# Reshaping a minibinder for a Bacteroides muris DUF3244 protein

The surface this binder covers, on a DUF3244 domain-containing protein from Bacteroides muris, consists mostly of loops, where prolines, leucines and alanines lie beside polar residues. The 79-residue minibinder meets it with two helices.

Target sequence: MKLLLIVLSALLFSSNLSAKDIKIELTEIKHSTNDRSVFLIPTVIHDGNNLHFVSDVPLANLQILIKDNIGKIISIQEIALLPKQPYSYDIGNLESGTYILELNNGKHKYQGYFEVK

Starting binder: NNNIPLEGLSPEERAREMARRQRDPQAFARPVNKEVRKRFPVEKAKAAKSGKPLDKDEQVDVYQALFSETYYEMARAAQ

Backbone model:
């Protein structure tokens, strides 16, 4: 039952994405512990013009860091997320290339990559 | 979002508030953070007085718990 619900939730989420939307895969940067506590990070969607940060639960004090492919800082922001209120960051003016997204919630850091055409 | 009270607003006031929220996505989080910033020092002081001051990870956890609690409290009050 619970595995089916997890799989069904993932399928429903995927079917709600347009063919142009890309979910950014986030990996924890620090491999420091077998931290078993449940912690939530936003889902991040790239739609070609924006990164959309989405969460079903309230998230306080989320630091968003965007770097280019050589590590130059493009943007640093600290936001909060509320359910049903995505935060959108405009990437339409960035030069073509690969970028690094880092998320920091004060305890854990996550990293993902996105492309700008 | 349902977490900021819209109850009691006229249709015109509601439309203006929704337009404001679209222009400033953090507008809905700001009141929640403002209240948490009042409550959080109280919780830190309570822990210190008890002889168990919060470490940095505990501070993150307590702040996040207060943020969630305060959000749902405000959302419920808006019904």
């Amino acid at each position: 039952m619970k595995l089916l619900l997890i799989v069904l939730s993932a399928l429903l989420f995927s079917s709600n994405l347009s063919a142009k939307d890309i979910k950014i895969e986030l990996t924890e940067i620090k491999h420091s512990t077998n931290d078993r506590s449940v912690f939530l990070i936003p889902t991040v969607i790239h739609d070609g013009n924006n990164l959309h940060f989405v969460s079903d639960v309230p998230l306080a004090n989320l630091q968003i860091l965007i770097k280019d492919n050589i590590g130059k800082i493009i943007s640093i922001q600290e936001i909060a997320l509320l359910p049903k209120q995505p935060y959108s960051y405009d990437i339409g003016n960035l030069e073509s290339g690969t970028y690094i997204l880092e998320l920091n919630n004060g305890k854990h850091k996550y990293q993902g990559y996105f492309e700008v055409k | 979002n349902n977490n900021i009270p819209l109850e009691g607003l006229s249709p015109e006031e509601r439309a203006r508030e929704m337009a404001r929220r679209q222009r400033d996505p953090q507008a809905f989080a700001r009141p929640v953070n403002k209240e948490v910033r009042k409550r959080f020092p109280v919780e830190k002081a309570k822990a210190a007085k008890s002889g168990k001051p919060l470490d940095k990870d505990e501070q993150v956890d307590v702040y996040q718990a207060l943020f969630s609690e305060t959000y749902y409290e405000m959302a419920r009050a808006a019904q």

Every structure and binding outcome here is computed, not measured. Each variant is made from the incumbent, the best design so far, and compared with it. Residues belong to the binder unless marked as the target's.

## Helix 2 and the target's loops

Problem: In helix 2, D57 touches target K107, while F67 nestles among target P58, L59, A60, A80 and L82. What do D57E and F67D do?

Solution: Predicted affinity falls sharply, and no reliable binding position emerges. The likely cause is a charge placed in a nonpolar hollow, though D57E may contribute.

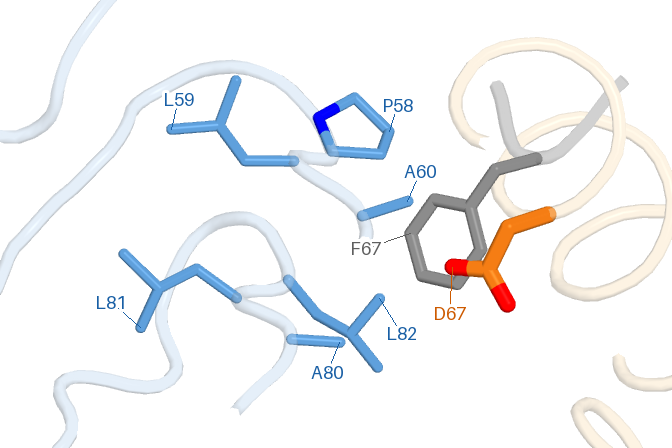
F67D overlaid on the incumbent's pose near target P58, A60 and L82, with the old side chain gray, the new orange and target residues blue. Each close-up shows one of several predicted models, with close polar atoms joined by dashes; the description keeps to bonds found in a majority of the models.

## Helix 1 and the N-terminal loop

Problem: In helix 1, A29 rests on target L82 and N33 grazes target A80. How do A29F and N33L fare?

Solution: The calculation strongly disfavors them. F29 reaches target A80 and L82, while L33 finds no lasting partner. These contacts do not explain the loss.

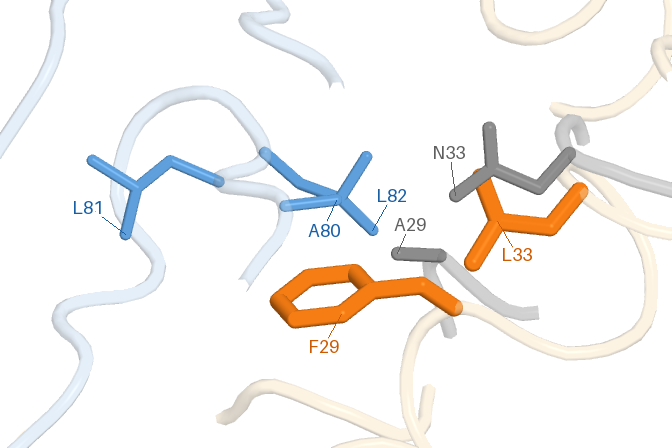
A29F and N33L beside target A80, L81 and L82.

Problem: Loop residue N3 brushes target L82 and Q85, and F28 in helix 1 leans on that glutamine. What follows from N3Q and F28Q?

Solution: The variant is a far poorer predicted binder and cannot be placed with confidence, leaving the cause unclear.

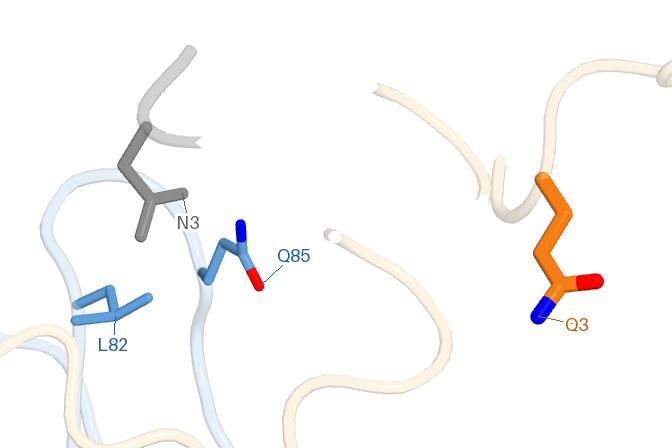
N3Q overlaid on the incumbent's pose near target L82 and Q85.

## Both helices around target A60 and L82

Problem: Q64 in helix 2 hydrogen-bonds to the backbone of target P58 and A60, beside the hollow holding F67. What about Q64G with F67Y?

Solution: The modelled interface deteriorates. G64 holds nothing, and Y67 bonds to the backbone of target L81 but leaves target L82. Extra packing by F28 and A29 apparently cannot compensate, and glycine may also loosen the helix.

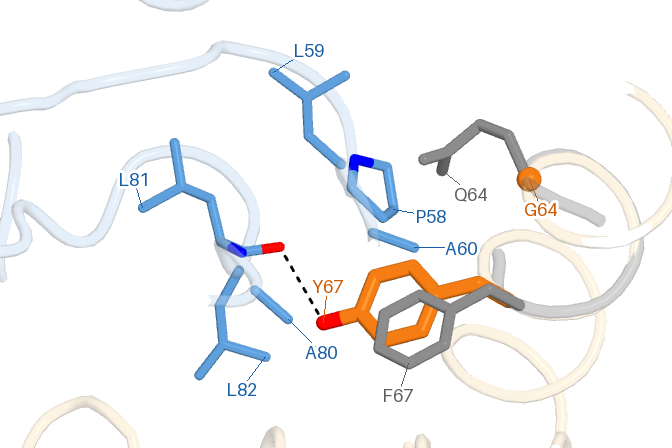
F67Y and Q64G near target P58, A60, L81 and L82.

Problem: N3 only skims target L82 and Q85, and V32 in helix 1 has no regular partner. What do N3H and V32I bring?

Solution: Predicted affinity rises, and this variant becomes the incumbent. The binder shifts, I32 meets target L82 as A29 leaves it, and H3 stays unengaged. Isoleucine's extra carbon plausibly bridges a gap to the leucine.

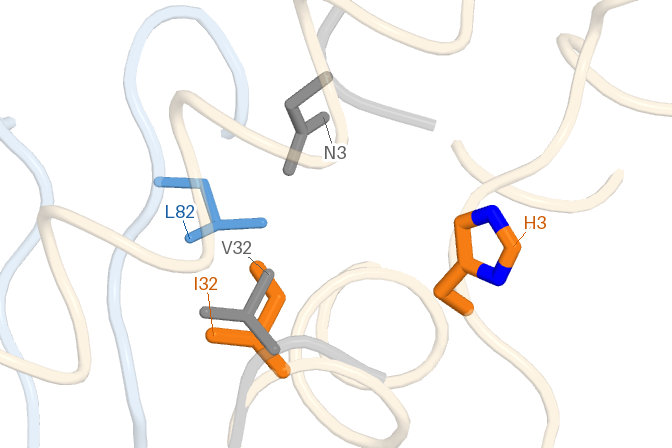
N3H and V32I with target L82, the old binder overlaid on the new pose.

Problem: Q26 in helix 1 touches target I79 and bonds to the backbone of target A80. Q64 touches target L59 and bonds to the backbone on either side. How do Q26V and Q64I compare?

Solution: The pair is predicted to be strongly deleterious. The binder moves, V26 keeps only target I79, and I64 disengages. Neither side chain can hydrogen-bond, which probably outweighs new packing by P25 and F28.

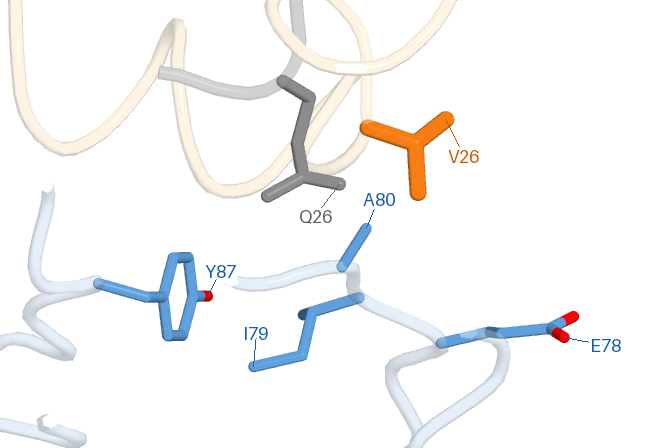
Q26V among target E78, I79, A80 and Y87.

Problem: F28 lies against target Q85, and N33 scarcely reaches target A80. What happens with F28N and N33H?

Solution: The modelled interface improves, and both mutations are carried forward. N28 hydrogen-bonds to target Q85, while H33 rests on target A60 and bonds to its backbone. Either bond could explain the gain, which comes despite Y63 leaving target N61.

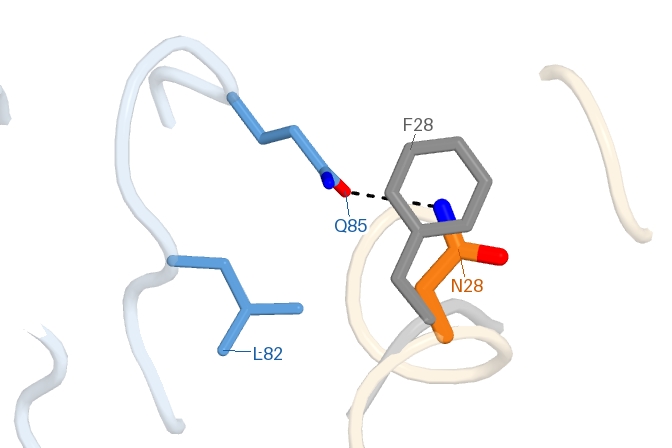
F28N beside target L82 and Q85.

Problem: Y63 in helix 2 covers target A60, and F67 fills the neighbouring hollow. What is the effect of Y63F and F67Y?

Solution: Predicted affinity drops steeply. Both rings keep their partners and Y67 bonds to the backbone of target L81, but the binder shifts and H33 loses its packing against target A60. Accommodating the new hydroxyl may disturb the surrounding fit.

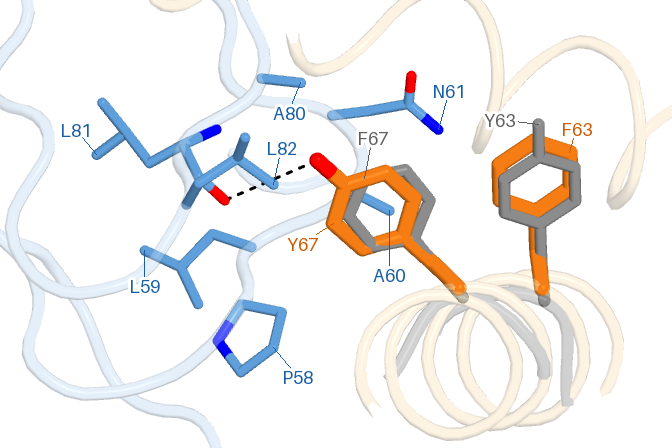
F67Y and Y63F near target A60, N61, L81 and L82.

## The rim at target Q85

Problem: Early in helix 1, D24 has no persistent target contact and P25 grazes target Q85 and P86. What do D24E and P25S change?

Solution: The pair is predicted to be neutral, so the incumbent stays. Both new residues merely brush the target. R14 gains a salt bridge to target D47 and Q22 meets target Y87, without evident benefit.

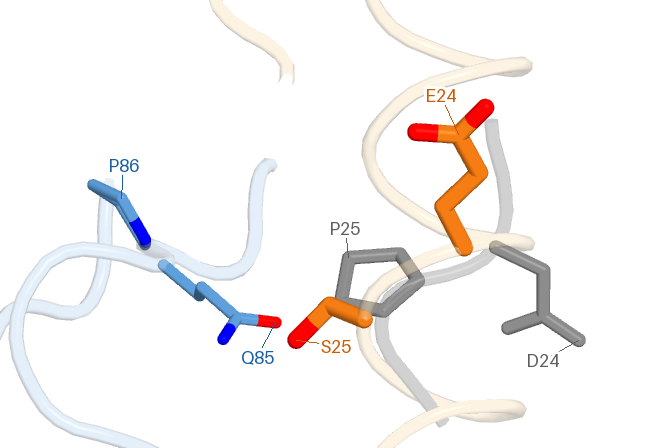
P25S and D24E beside target Q85 and P86.

## Helix 2 between target P58 and K107

Problem: Y63 sits on target A60, while Q64 touches target L40 and makes its backbone bonds. How do Y63W and Q64D fare?

Solution: This variant is a poorer predicted binder. Both replacements only skim the target. Aspartate is shorter than glutamine and cannot donate hydrogen bonds, which probably matters here.

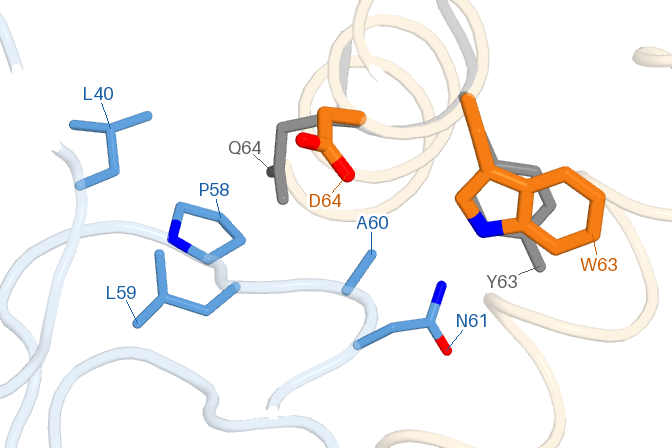
Q64D and Y63W near target L40, P58, A60 and N61.

Problem: F67 occupies its hollow, and Y71, a turn along, lies over target P58, L82 and P83. What comes of F67V and Y71E?

Solution: The modelled interface deteriorates severely, with no dependable placement. A small side chain and a charged one presumably cannot cover this nonpolar patch as the rings do.

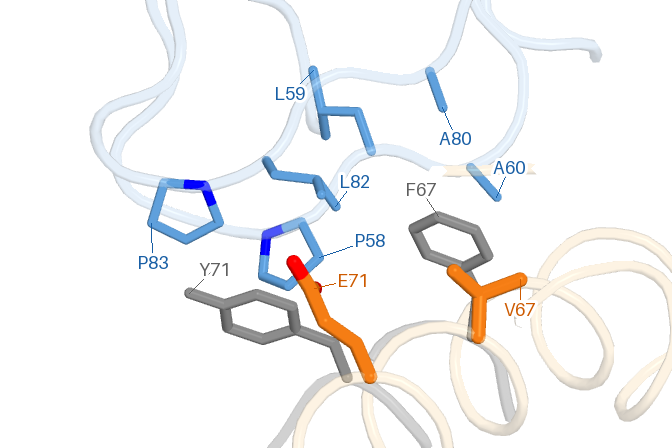
F67V and Y71E overlaid on the incumbent's pose near target P58, L82 and P83.

Problem: D61 forms a salt bridge with target K107, and Y63 contacts target A60. What about D61Y with Y63W?

Solution: The calculation disfavors them. W63 hydrogen-bonds to target N61, but neither Y61 nor D57 holds target K107. Losing the charge pair is a likely cost.

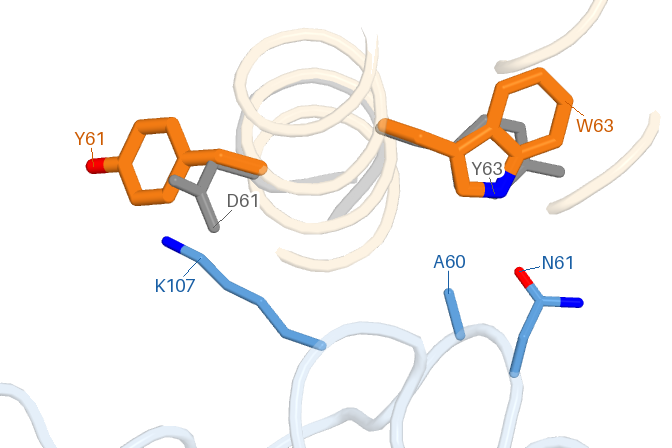
Y63W and D61Y with target A60, N61 and K107.

Problem: Y63 rests on target A60, and S68 just reaches target P58. How do Y63L and S68Y compare?

Solution: Predicted affinity falls. Y68 settles against target V57 and P58, but L63 disengages and H33 loses its backbone bond. A looser hold on target A60 may outweigh the added packing.

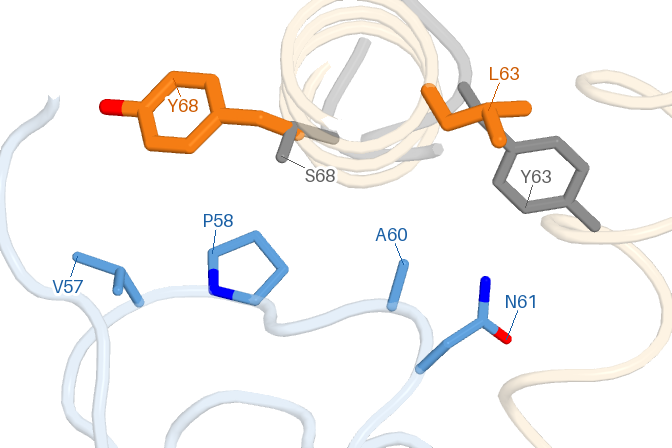
S68Y and Y63L near target V57, P58 and A60.

Problem: V60 lies against target G106 and K107, and F67 spans the hollow from target P58 to L82. What do V60I and F67Y do?

Solution: They are predicted to be deleterious. I60 keeps the same partners, while Y67 bonds to the backbone of target L81 and leaves target L82. That bond may not repay the cost of burying a hydroxyl.

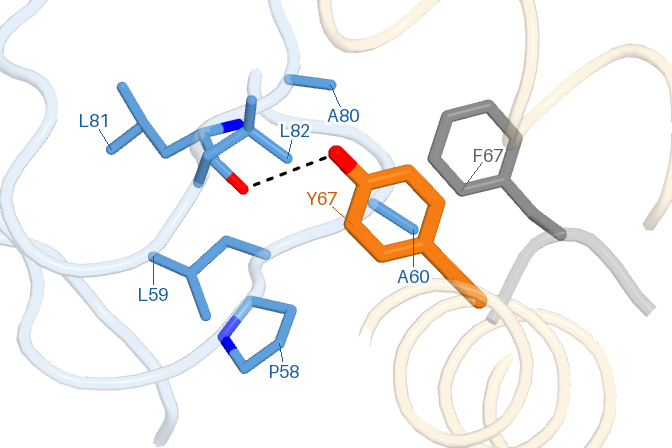
F67Y among target P58, A60, L81 and L82.

## The flanks near target Y87 and N105

Problem: In helix 1, P25 lightly touches target Q85 and P86, and P31 has no stable target contact. What follows from P25S and P31K?

Solution: The variant is a better predicted binder and becomes the incumbent. S25 hydrogen-bonds to target Q85 in place of N28, while K31 stays free. Q26 moves from target I79 to Y87, and Q22 meets that ring and bonds to the backbone of target S88. Removing both prolines may let the helix settle differently.

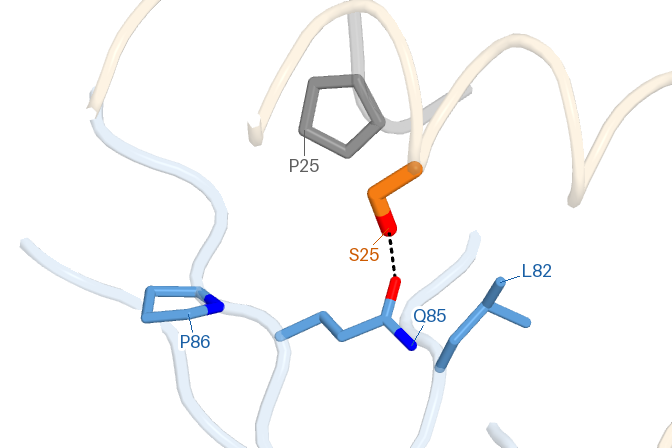
P25S beside target L82, Q85 and P86.

Problem: I32 touches target L82, and Q64 bonds to the backbone of target P58 and A60. What happens with I32V and Q64R?

Solution: The modelled interface deteriorates. V32 loses the leucine, and R64 turns to target L40 and K107, hydrogen-bonding to target N105. Arginine seems too long for glutamine's backbone site, though either mutation could be responsible.

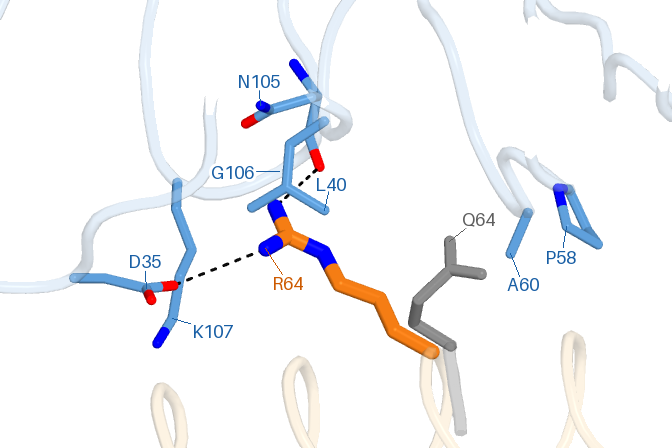
Q64R among target L40, P58, A60, N105 and K107.

## The whole interface

The best design carries N3H, P25S, F28N, P31K, V32I and N33H. It is a far better predicted binder than the start, with a confidently modelled interface.

Final binder: NNHIPLEGLSPEERAREMARRQRDSQANARKIHKEVRKRFPVEKAKAAKSGKPLDKDEQVDVYQALFSETYYEMARAAQ

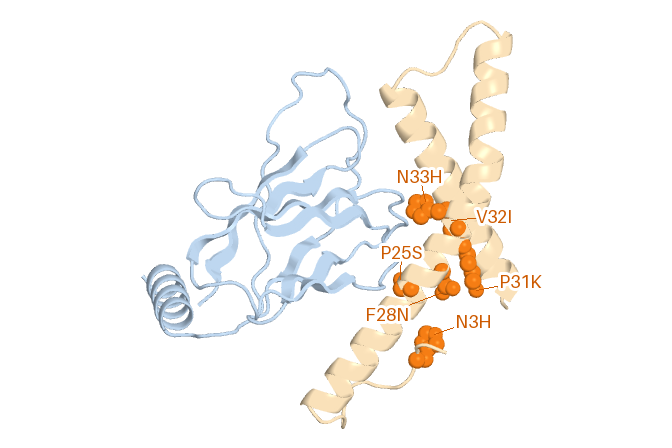
The final complex, with the target pale blue, the binder pale orange and side chains that differ from the start as orange spheres.

Because mutations come in pairs, preferences at single positions remain inferences. On helix 2, the predictions favor aromatic F67 and Y71 over the nonpolar patch around target P58 and L82, Y63 on target A60, Q64 bonding to the loop backbone, and acidic D61 facing target K107. On helix 1, they favor Q26 and H33 for backbone bonds, I32 against target L82, and small polar residues at 25 and 28, with both prolines replaced.

They disfavor charges on the nonpolar patch and every tested replacement of Y63, Q64 or F67. Even tyrosine at 67, despite its extra hydrogen bond, appears only in poorer predicted binders.